# Building a minibinder around a tryptophan

A tryptophan juts from a helix of our target, a tetratricopeptide repeat protein, offering a broad ring to pack against and an NH for hydrogen bonding. Here we compare variants of an 82-residue helical minibinder modelled against this site. All structures are computed, and the effect of each change is inferred from a prediction rather than measured.

The target sequence: MNFTSFQQSISSSAPPSEASLYLQALWHDAKGDWDKAHVLIQDLPDQNAAWIHAYLHRKEGDNWNADYWYRRAGKKRPQQTLEEEWQSIASALLEEE

The starting binder: SEELYRNMTESEKRLFDFKKEFAEEYYDDYLEFIEEKGFEGDPEEIIEELDPNEFLDLLEFAAKRDPEVAEVREAFIEFARQ

In silico complex, binder last:
């Protein structure tokens, strides 16, 4: 699955069946379900989960918690818009898979 | 100082309160940490300025000296997960 196909899937009623938990979190966030996105990744221990977690807290305006999770992801808070960061995370995840 | 606190978001207030309460309760561990890491200035001000990752470092340092702090560290990590 490529980025264009994943992004187009946002119009569907469910995430792609082959989507990882990380991609499912981004999918639910794009559908406006921040809580579902957060629950899917909040307890996962890896850097990809931490990056999504940081993004979600930046989106809600919880800046210290976002910065905590960016550090766990090995990153810094980006200069990008929220939409640009969503695309960056999704693209990075799809390249790894 | 009161005006700064009042203008914080709820999340910022919770972090601020967590840090201040910890430094008061585990003051000897806190003082040892800031000396070990080379922080300079008023200890009361330093704790307010620790970012959450530096504060996690403090909790890890203190847990090695006071095993009870391990529960505080876990509470902080859970707080950050929310």
């Amino acid at each position: 699955m490529n980025f264009t196909s994943f992004q187009q899937s946002i119009s569907s009623s469910a995430p792609p069946s082959e989507a990882s938990l990380y991609l499912q979190a981004l999918w639910h966030d794009a559908k406006g379900d921040w809580d579902k996105a957060h629950v899917l990744i909040q307890d996962l221990p890896d850097q990809n989960a931490a990056w999504i977690h940081a993004y979600l807290h930046r989106k809600e305006g919880d800046n210290w918690n976002a910065d905590y999770w960016y550090r766990r992801a090995g990153k810094k808070r980006p200069q990008q818009t929220l939409e640009e960061e969503w695309q960056s995370i999704a693209s990075a995840l799809l390249e790894e898979e | 100082s009161e005006e700064l606190y009042r203008n914080m978001t709820e999340s910022e207030k919770r972090l601020f309160d967590f840090k201040k309460e910890f430094a008061e309760e585990y003051y000897d561990d806190y003082l040892e940490f800031i000396e070990e890491k080379g922080f300079e200035g008023d200890p009361e001000e330093i704790i307010e300025e620790l970012d959450p990752n530096e504060f996690l470092d403090l909790l890890e340092f203190a847990a090695k000296r006071d095993p009870e702090v391990a529960e505080v560290r876990e509470a902080f990590i859970e707080f950050a997960r929310q």

That tryptophan is the target's Trp64. At the start, the binder's Leu15, Pro52, Phe76 and Phe79 gather around it, while Ser11 hydrogen-bonds to it. Each mutant makes one change to the parent, meaning the best design so far.

## The C-terminal helix

Would Ala80Tyr outcompete the parent for the target? No, it is predicted to lose. The binder's Ala80, in helix 6, rests against the target's Tyr68, and its backbone hydrogen-bonds to the target's Asn65 and Trp69. The mutant has no reliable pose, perhaps because so close an approach leaves little room for a ring.

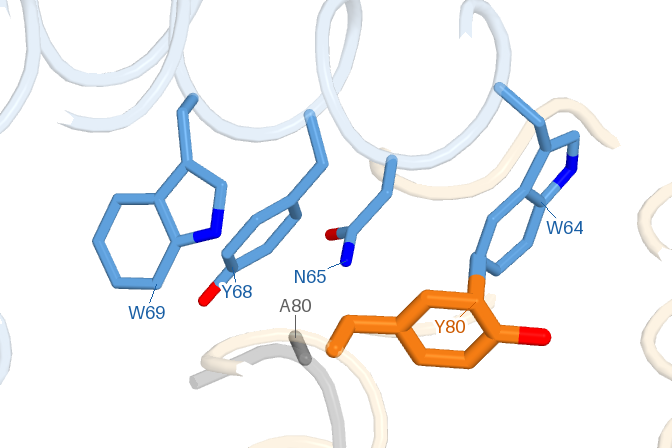
Ala80Tyr, with the old side chain in gray, the new one in orange, and the target's Trp64, Asn65, Tyr68 and Trp69 in blue. Here and below, any dashes link polar atoms that lie close in one sampled model; the text follows the consensus of the predictions, so the two can differ.

Does Phe76Trp make the binder less sticky? Yes, the prediction is for weaker binding. Phe76, in the same helix, lies against the target's Trp64. With tryptophan there, the binder's placement becomes uncertain, which suggests that being aromatic is not enough and ring shape matters.

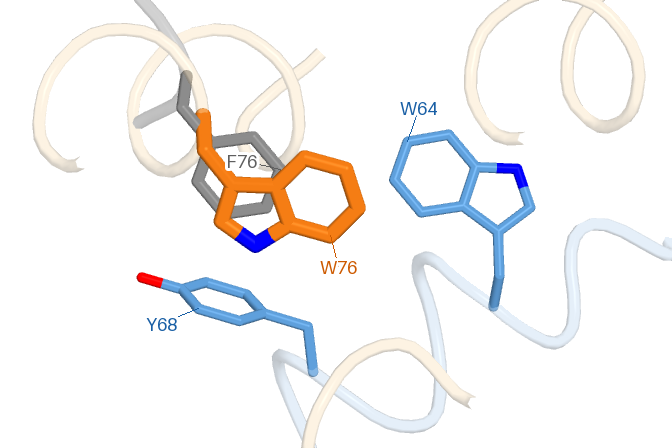
Phe76Trp beside the target's Trp64 and Tyr68.

## Around the target's Trp64 and Tyr68

Would Pro52Ala be worth keeping? Yes, predicted binding improves greatly, and this mutant becomes the parent. In the binder's helix 5, proline and alanine both touch the target's Trp64 and Tyr68, so the contacts don't explain the gain. Removing proline's rigid ring may let the helix settle more comfortably.

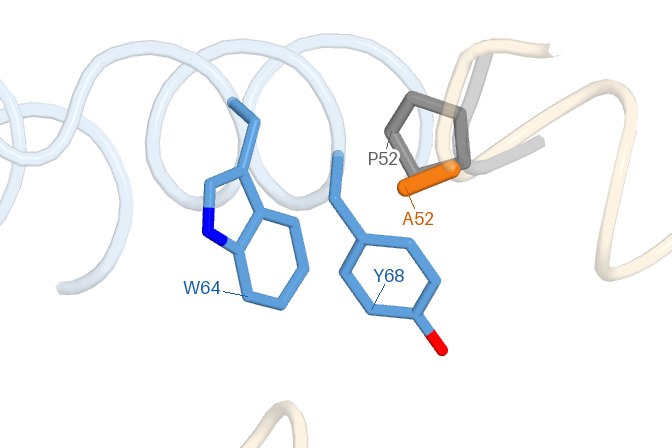
Pro52Ala with the target's Trp64 and Tyr68.

Could Ala80Val beat this new parent? No, it is expected to lose badly. Alanine fits against the target's Tyr68, whereas valine yields no dependable model of the complex. Valine branches right beside the backbone, which could both crowd the interface and strain the helix.

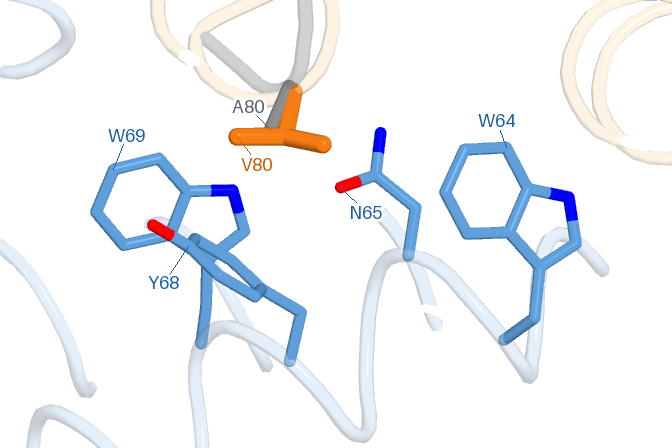
Ala80Val among the target's Trp64, Asn65, Tyr68 and Trp69.

With Leu15Phe, does the binder lose some grip? No, it is predicted to hold more tightly, and the change is carried forward. Both side chains reach from helix 2 to the target's Trp64. Compared with the parent, the binder's Phe76 also gains packing against the target's Trp64 and Tyr68, so the new ring may help organize the whole hydrophobic cluster.

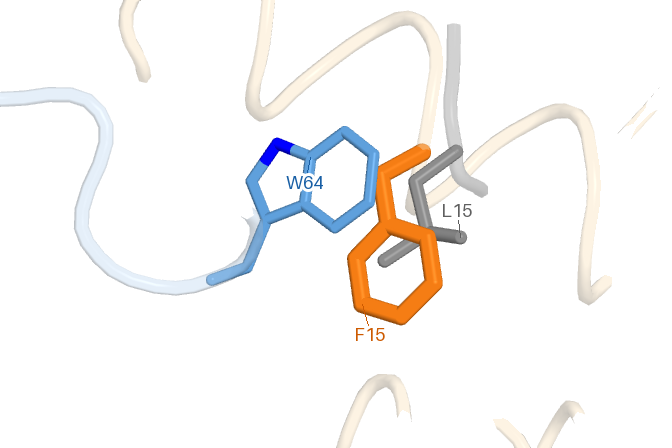
Leu15Phe next to the target's Trp64.

## The polar patch and the surrounding helices

If Arg81Asn were adopted, would it earn its place? No, modelled binding declines. The binder's Arg81, at the end of helix 6, forms a salt bridge with the target's Asp43, lies along Gln42, Asp43 and Trp69, and hydrogen-bonds through its backbone to His38 and His53. Asparagine still touches Trp69 and hydrogen-bonds to Gln42 and Asp43, but that apparently cannot replace the charge pairing and the histidine bonds.

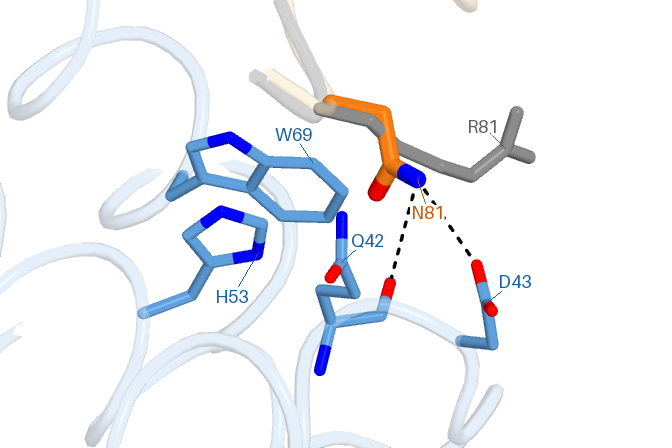
Arg81Asn with the target's Gln42, Asp43, His53 and Trp69.

Would Phe79Leu win against the parent? Yes, the prediction favors it, and it becomes the new parent. This helix 6 position meets the target's Trp64 before and after, leaving the reason open. Leucine stays hydrophobic and may simply fit better among the nearby rings.

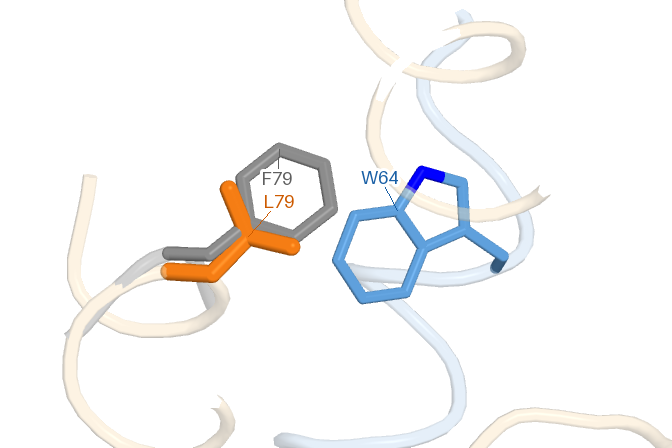
Phe79Leu beside the target's Trp64.

Is the binder less sticky with Ala52Leu? Yes, much less, according to the prediction. Leucine still touches the target's Tyr68 but trades Trp64 for Asp67. The binder's Asn53 and Leu56 rearrange their contacts, and its distant Gln82 loses a backbone hydrogen bond to the target's His38. The extra bulk seems to shift the binder in its seat.

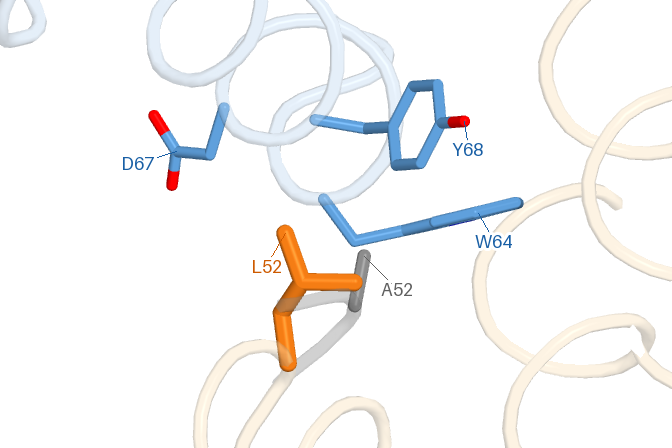
Ala52Leu with the target's Trp64, Asp67 and Tyr68.

Is Lys37Gln worth adopting? Not especially: computed binding barely changes, and the parent stays. Neither residue at this helix 3 position makes lasting contact with the target, which probably explains why removing the charge matters so little.

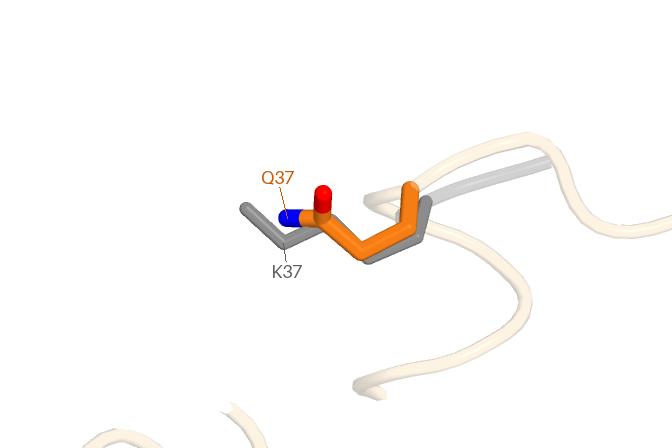
Lys37Gln, with no target residue near enough to draw.

Would Arg81Trp outcompete the parent? No, it is predicted to fall far behind. Of arginine's partners on the target, tryptophan retains only Trp69, giving up the Asp43 salt bridge and the backbone bonds to His38 and His53. The binder's Gln82 also lets go of the target's His38. A large neutral ring appears ill-suited to this polar patch.

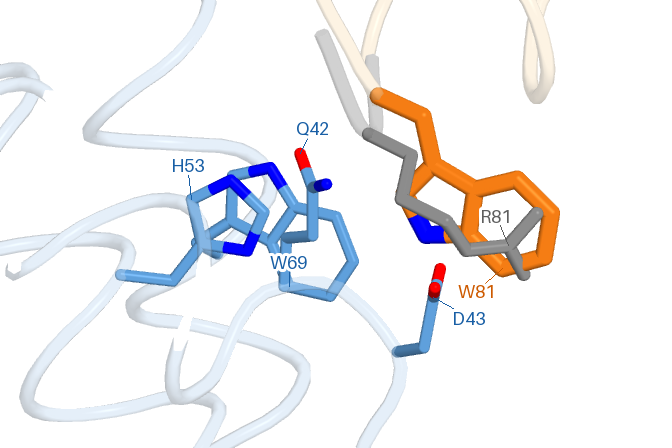
Arg81Trp among the target's Gln42, Asp43, His53 and Trp69.

## Helices 2 and 6 at the aromatic face

Does Ala80Leu loosen the binder's hold? Yes, predicted binding drops sharply. Leucine preserves alanine's contacts and even reaches the target's Trp64. Elsewhere, however, the binder loses the Ser11 backbone bond to the target's Trp64, the Asn53 bond to the target's Asp67 backbone, and the Phe76 packing against the target's Tyr68. Making room for leucine seems to disturb the wider interface.

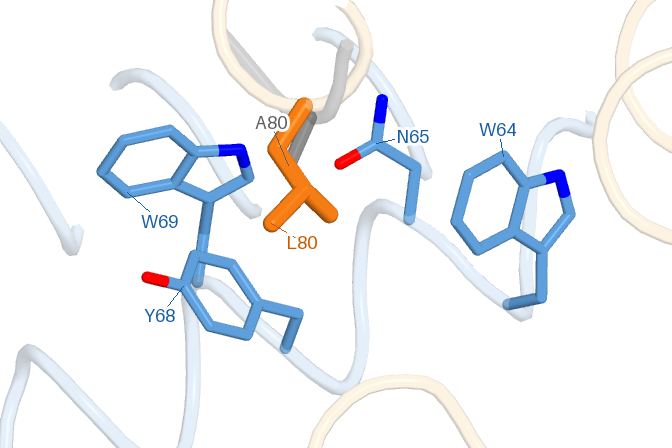
Ala80Leu with the target's Trp64, Asn65, Tyr68 and Trp69.

Would Phe76Gln be a change to keep? No, computed binding declines steeply. The parent's Phe76 leans on the target's Trp64 and Tyr68, while the mutant cannot be placed with confidence. A flexible polar amide is probably a poor substitute for that hydrophobic ring.

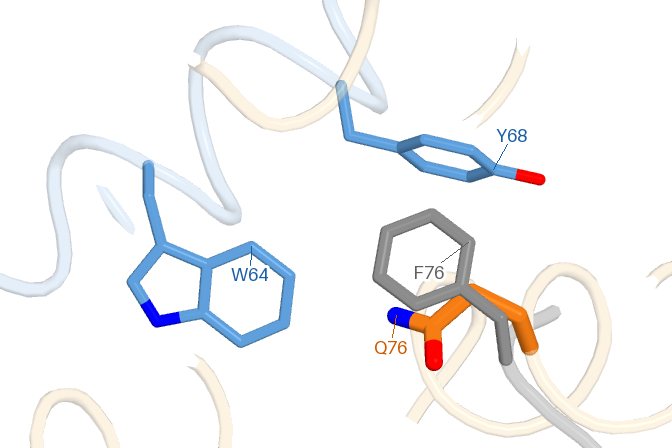
Phe76Gln laid onto the parent's pose, with the target's Trp64 and Tyr68.

Could Ala80Gln displace the parent from the target? No, it is expected to lose by a wide margin. Alanine's close fit against the target's Tyr68 gives way to an uncertain pose. Since polar and hydrophobic replacements both fare poorly here, size is the likely problem.

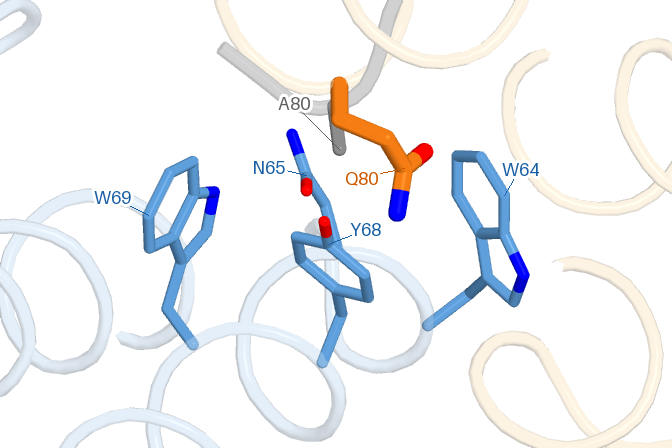
Ala80Gln beside the target's Trp64, Asn65, Tyr68 and Trp69.

Does Phe15Val cost the binder stickiness? Yes, a great deal in the prediction. Phenylalanine contacts the target's Trp64, but with valine no convincing arrangement emerges. Valine may be too short to span the gap from helix 2.

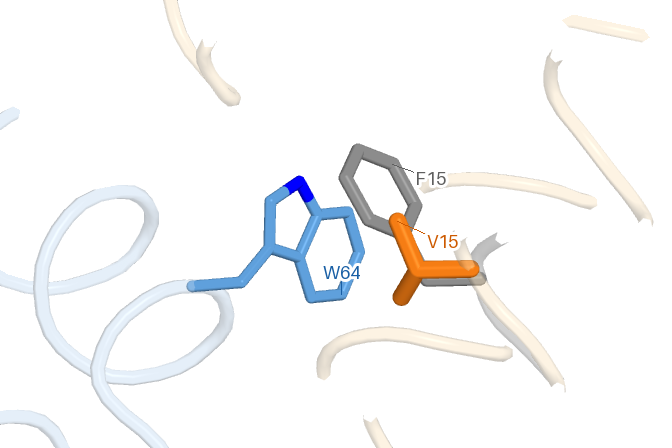
Phe15Val near the target's Trp64.

Would adopting Phe15Met pay off? No, predicted binding declines, though less than with valine. Methionine still reaches the target's Trp64, so the contacts alone don't account for the loss. Its flexible chain may support that ring less well than a flat, rigid phenylalanine.

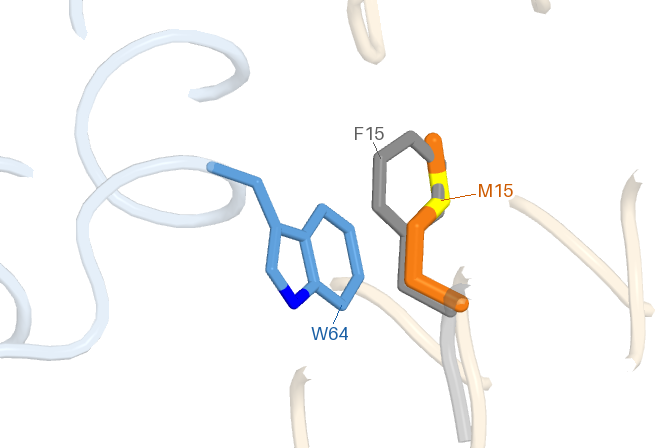
Phe15Met against the target's Trp64.

Would Ala80Phe outcompete the parent? No, it is predicted to bind far more weakly. No trustworthy pose replaces alanine's packing and backbone bonds at the target's Tyr68, Asn65 and Trp69. As with the other larger residues here, crowding is a plausible cause.

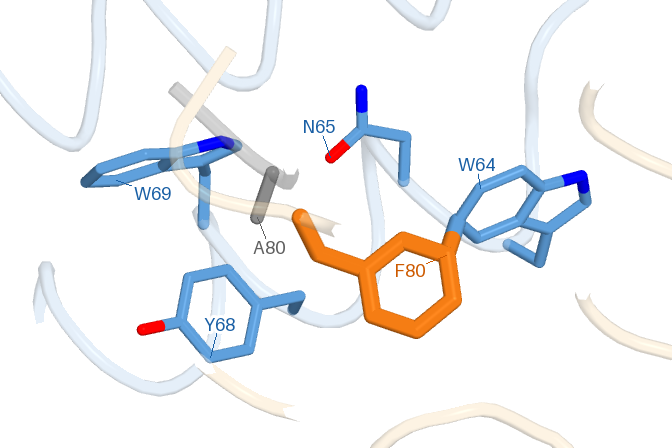
Ala80Phe among the target's Trp64, Asn65, Tyr68 and Trp69.

## The whole interface

The best design of the series carries Pro52Ala, Leu15Phe and Phe79Leu. It is predicted to bind far better than the start, and its interface is modelled with confidence.

Its sequence: SEELYRNMTESEKRFFDFKKEFAEEYYDDYLEFIEEKGFEGDPEEIIEELDANEFLDLLEFAAKRDPEVAEVREAFIELARQ

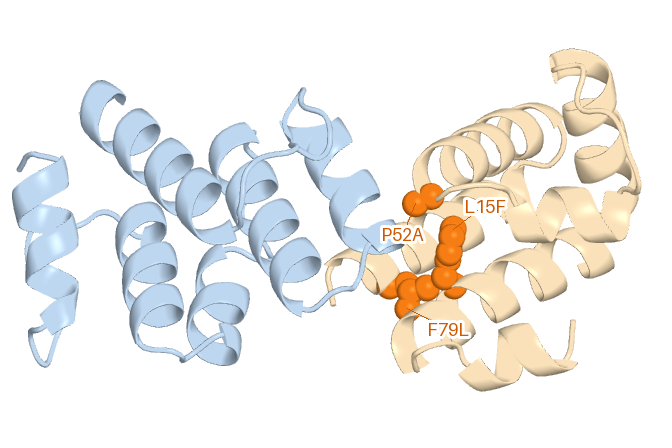
The final complex, with the target in pale blue, the binder in pale orange, and side chains that differ from the start as orange spheres.

What does this target want from a binder? The predictions favor a closely fitted hydrophobic cradle for its Trp64 and Tyr68, with phenylalanine at binder positions 15 and 76, leucine at 79, and alanine at 52 and 80. At 81 they favor arginine, which pairs with the target's Asp43. The binder's Ser11, Asn53 and Gln82 add hydrogen bonds, although no mutant tests them directly.

The predictions argue against larger residues at 52 or 80, valine or methionine at 15, tryptophan or glutamine at 76, and giving up the charge at 81. Throughout the cradle, they reward a side chain that fits its position over one that is merely bigger or more hydrophobic.